Student: The target is Mitochondrial Rho GTPase 3 (MIRO3) from Arabidopsis thaliana, represented by this sequence: RKVVQCFVFGPKNAGKSALLNQFIGRSYDDDSNNNNGSTDEHYAVNMVKEPGVISDTDKTLVLKEVRIKDDGFMLSKEALAACDVAIFIYDSSDEYSWNRAVDMLAEVATIAKDSGYVFPCLMVAAKTDLDPFPVAIQESTRVTQDIGIDAPIPISSKLGDVSNLFRKILTAAEN

The binder is a nanobody that starts as: QLQLVESGGGLVQAGGSLRLSCTASEHTWMMGWFRQGPGKEREFVARISVHGGSTYYADSVKGRFTISRDNAKNTLYLQMNSLKSEDTAVYYCARSMSLHYANPSDYDSWGKGTRVTVSS

How does it sit on the target?

Tutor: Every structure and outcome here comes from a prediction, and none rests on a binding measurement. The nanobody lies across a helical face. Its W29 rests on the target's hydrophobic V102, V143 and I147, while its S49 side chain and the backbone of V50, H51 and G53 hydrogen-bond to target D103. Binder L99, H100 and Y101 cover the target helix around A109 and T110, and binder D106 forms a salt bridge with target K113.

Student: Taking that design as the parent, what does the mutation D106W do?

Tutor: Predicted affinity is lower. Tryptophan cannot replace the aspartate's salt bridge to target K113, and the variant has no reliably modelled pose. Either the lost charge or the added bulk could be responsible.

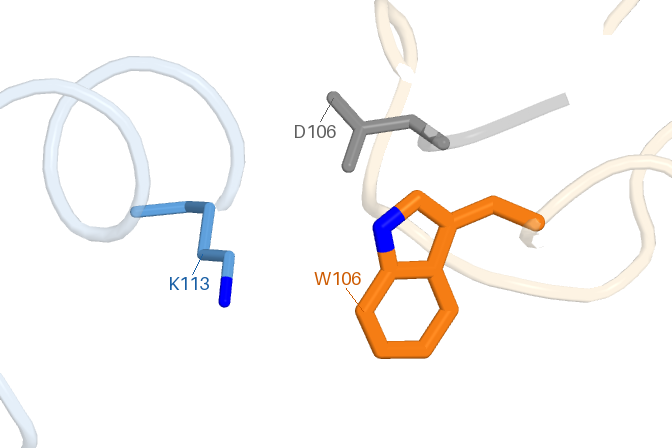
D106W beside target K113, with the old side chain in gray, the new one in orange and target residues in blue. In every panel, a dashed line is a polar contact in that particular model; some don't hold up in repeat predictions, and the text doesn't count them.

Student: What about H100Q?

Tutor: It scores below the parent. The histidine lies against target A109 and K113 and hydrogen-bonds to the A109 backbone. Glutamine can also form hydrogen bonds, so the ring's shape may matter, but this variant's placement is too uncertain to tell.

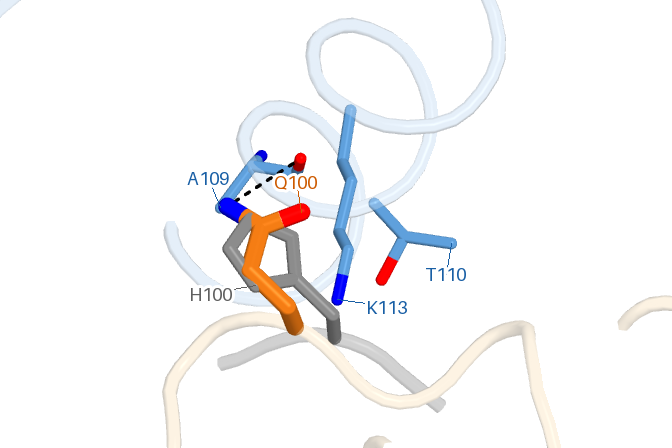
H100Q with target A109, T110 and K113.

Student: How does W29F fare?

Tutor: Its predicted affinity is lower than the parent's. Phenylalanine offers target V102, V143 and I147 less surface than tryptophan does, and has no polar group to compensate. That explanation is an inference, since the prediction settles on no clear pose.

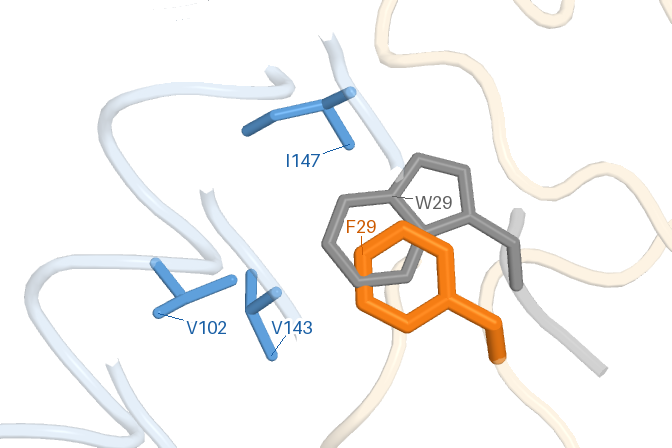
W29F with target V102, V143 and I147.

Student: And W29Y?

Tutor: This variant scores far above the parent and takes its place. Tyrosine gives up target V102 but keeps V143 and I147, lies against D146, and hydrogen-bonds to R142 and D146. Elsewhere, the backbone of binder G52 gains a hydrogen bond to target D103. Tyrosine differs from phenylalanine only by a hydroxyl, which suggests that this site rewards a ring able to cover the hydrophobic patch while reaching its charged rim.

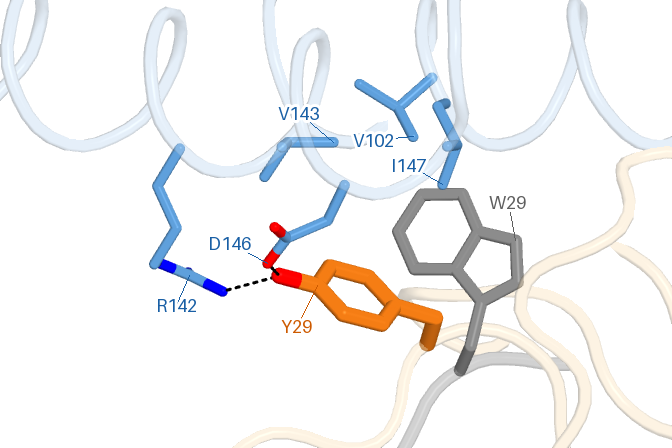
W29Y among target V102, R142, V143, D146 and I147.

Student: With Y29 in place, what happens with A102W?

Tutor: Predicted affinity is much lower. The alanine only grazes target D114, and with tryptophan the nanobody cannot be placed with confidence. A large ring probably fits poorly beside this charged part of the surface.

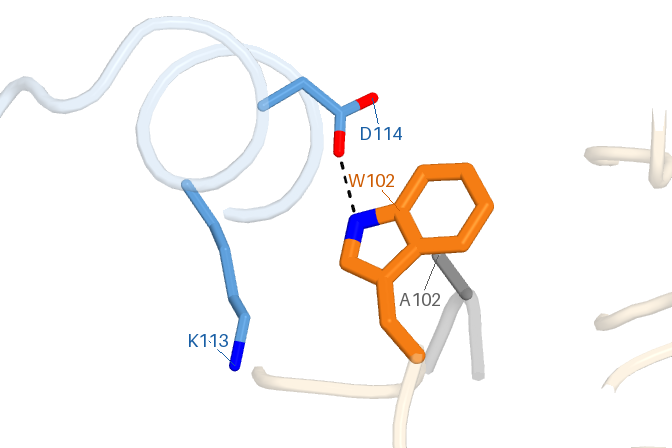
A102W near target K113 and D114.

Student: Where does M97S rank?

Tutor: It scores below the parent. Methionine reaches across to target D146, whereas the shorter serine only brushes D146 and I147. The binder also loses the hydrogen bond from G52 to target D103, along with the packing of S54 against target E107 and of L99 against target A106. Binder S54 and Y56 gain hydrogen bonds to E107, but these apparently do not cover the losses.

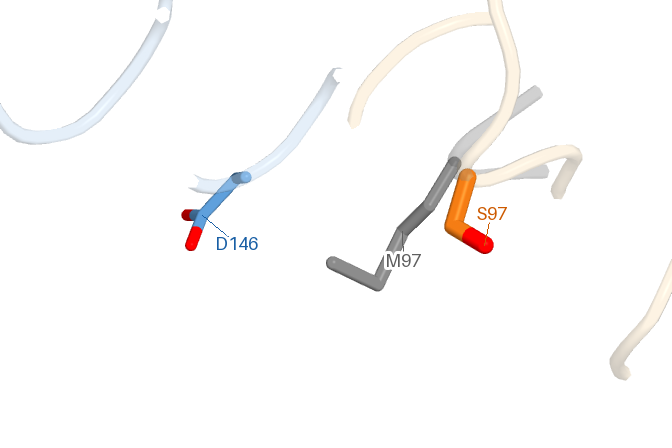
M97S next to target D146.

Student: What is the effect of A102S?

Tutor: Predicted affinity is much higher, and this variant becomes the parent. Where alanine hardly met target D114, the serine hydrogen-bonds to both D114 and T110. Binder L99 also gains a hydrogen bond from its backbone to that of target T110. Taken with the tryptophan result, this points to a position suited to a small polar side chain.

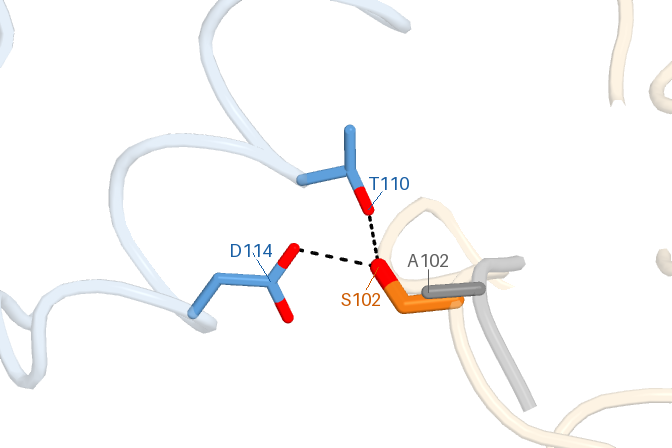
A102S with target T110 and D114.

Student: The parent now carries Y29 and S102. What does S54A change?

Tutor: It scores about level with the parent, so S54 stays. Serine and alanine both rest against target E107, and binder Y29 picks up some packing against target R142. The hydroxyl at position 54 seems to contribute little in this parent.

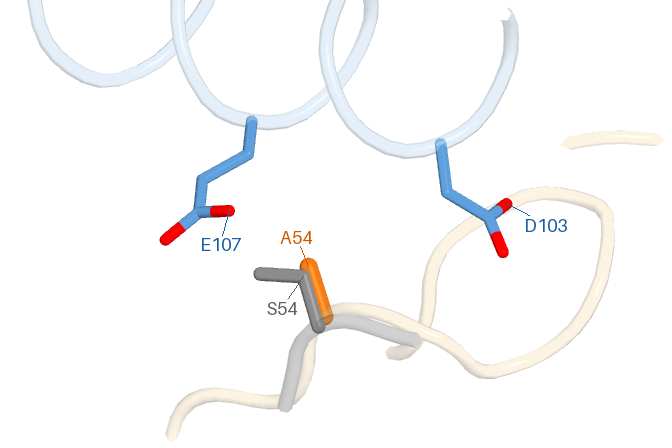
S54A near target D103 and E107.

Student: How about H27D?

Tutor: Predicted affinity is essentially unchanged, and the mutation is not kept. Histidine leans on target R142, and aspartate turns that contact into a salt bridge, while binder Y29 loses its packing against target I147. The changes may cancel. A salt bridge can also be worth little overall, because both charges must shed some water to pair.

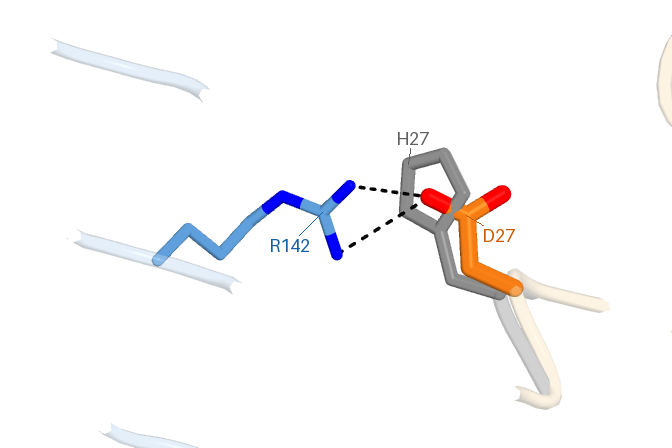
H27D beside target R142.

Student: And H27R, with the opposite charge?

Tutor: It scores slightly above the parent and is carried forward. Arginine trades the histidine's packing against target R142 for a salt bridge with target E139. It also brings a positive charge close to R142, and binder Y29 loses its hydrogen bond to that residue. Those costs may explain why the gain is small.

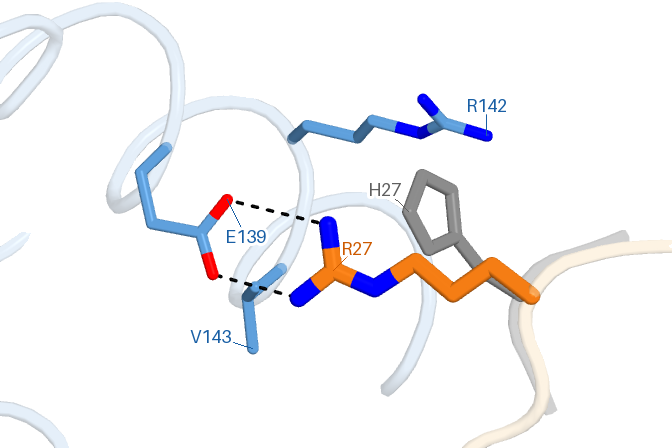
H27R with target E139, R142 and V143.

Student: Starting from R27, Y29 and S102, what does R47S do?

Tutor: Predicted affinity is far lower. The arginine forms a salt bridge with target D114, while serine makes no lasting contact with the target. The backbone hydrogen bonds from binder G52 to target D103 and from binder L99 to target T110 also disappear, although binder H51 and Y56 gain contacts. The long, charged side chain may help hold the wider interface in register.

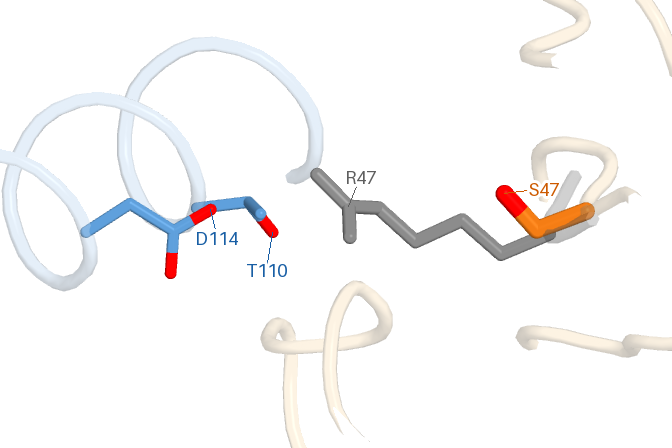
R47S with target T110 and D114.

Student: How does H100D compare?

Tutor: This one scores below the parent. In the current design, the histidine sits against target T110 and K113 and hydrogen-bonds to D114. Aspartate keeps only K113, with which it forms a salt bridge. Binder Y101 and S102 lose hydrogen bonds to target T110, though L99 gains one. The new charge pair apparently cannot replace what histidine supplies, and an acid may be unwelcome near target D114.

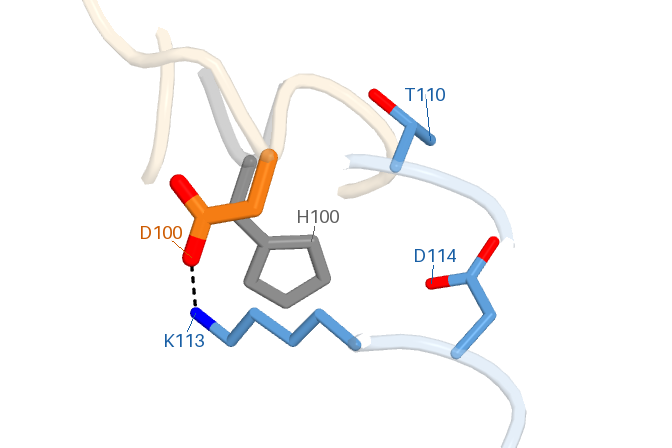
H100D among target T110, K113 and D114.

Student: What comes of S49Y?

Tutor: The variant has much lower predicted affinity. Serine tucks against target D103 and hydrogen-bonds to it, in a loop whose backbone gathers around the same residue. No dependable pose emerges with tyrosine, whose ring is plausibly too large for that space.

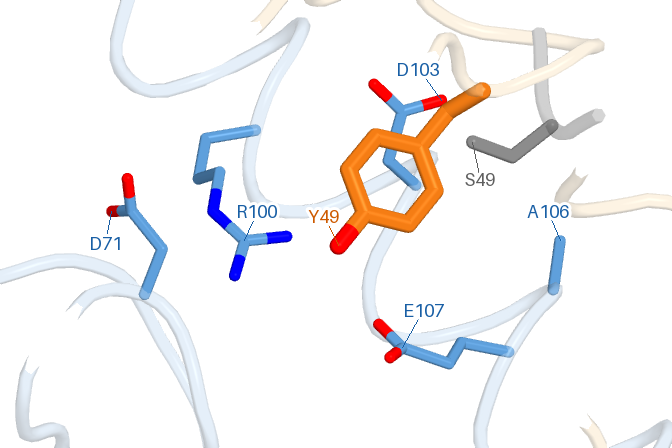
S49Y with target D71, R100, D103, A106 and E107.

Student: And G52K?

Tutor: It scores far below the parent. Glycine hydrogen-bonds to target D103 through its backbone, and the lysine variant's pose is unresolved. A positive charge near an aspartate might look attractive, but glycine allows backbone shapes that other residues adopt poorly, and the loop may depend on one.

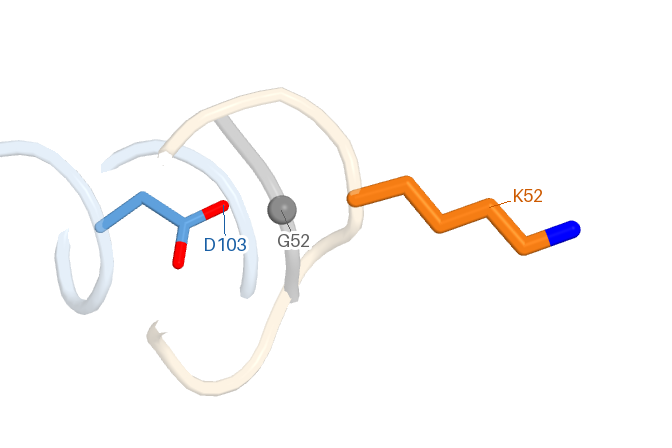
G52K beside target D103.

Student: Which design ranks highest overall?

Tutor: The one combining W29Y, A102S and H27R, which scores far above the start and has a confidently predicted interface. Its sequence is: QLQLVESGGGLVQAGGSLRLSCTASERTYMMGWFRQGPGKEREFVARISVHGGSTYYADSVKGRFTISRDNAKNTLYLQMNSLKSEDTAVYYCARSMSLHYSNPSDYDSWGKGTRVTVSS

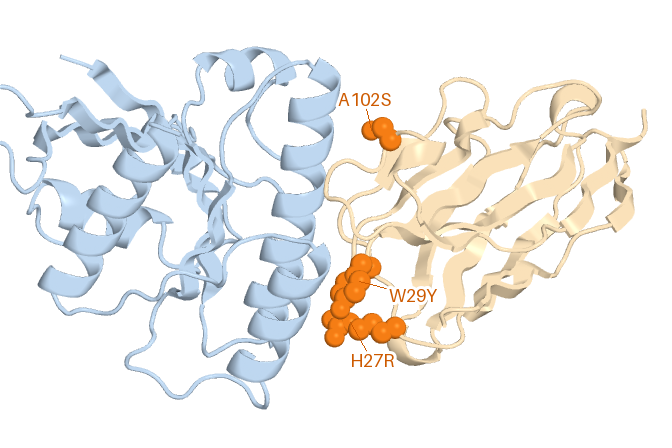
The whole final complex, with the target in pale blue, the binder in pale orange and the side chains that differ from the start as orange spheres.

Student: So what does this target want from a binder?

Tutor: The predictions favor hydrophobic packing bordered by hydrogen bonds and salt bridges to the target's acidic residues. The largest gains come from tyrosine at binder position 29, covering target V143 and I147 while bonding to D146, and from serine at 102, bonding to target T110 and D114. They also favor keeping the binder's arginine at 47 and histidine at 100 for target D114, a long methionine at 97 against target D146, and a compact loop with serine at 49 and glycine at 52 around target D103. Arginine at binder position 27 helps slightly, and 54 tolerates alanine.

In the binder, they disfavor large rings at 49, 102 and 106, lysine at 52, phenylalanine at 29, glutamine or aspartate at 100, and shortening 47 or 97 to serine. A new salt bridge does not guarantee higher predicted affinity, so weigh it against the contacts it displaces.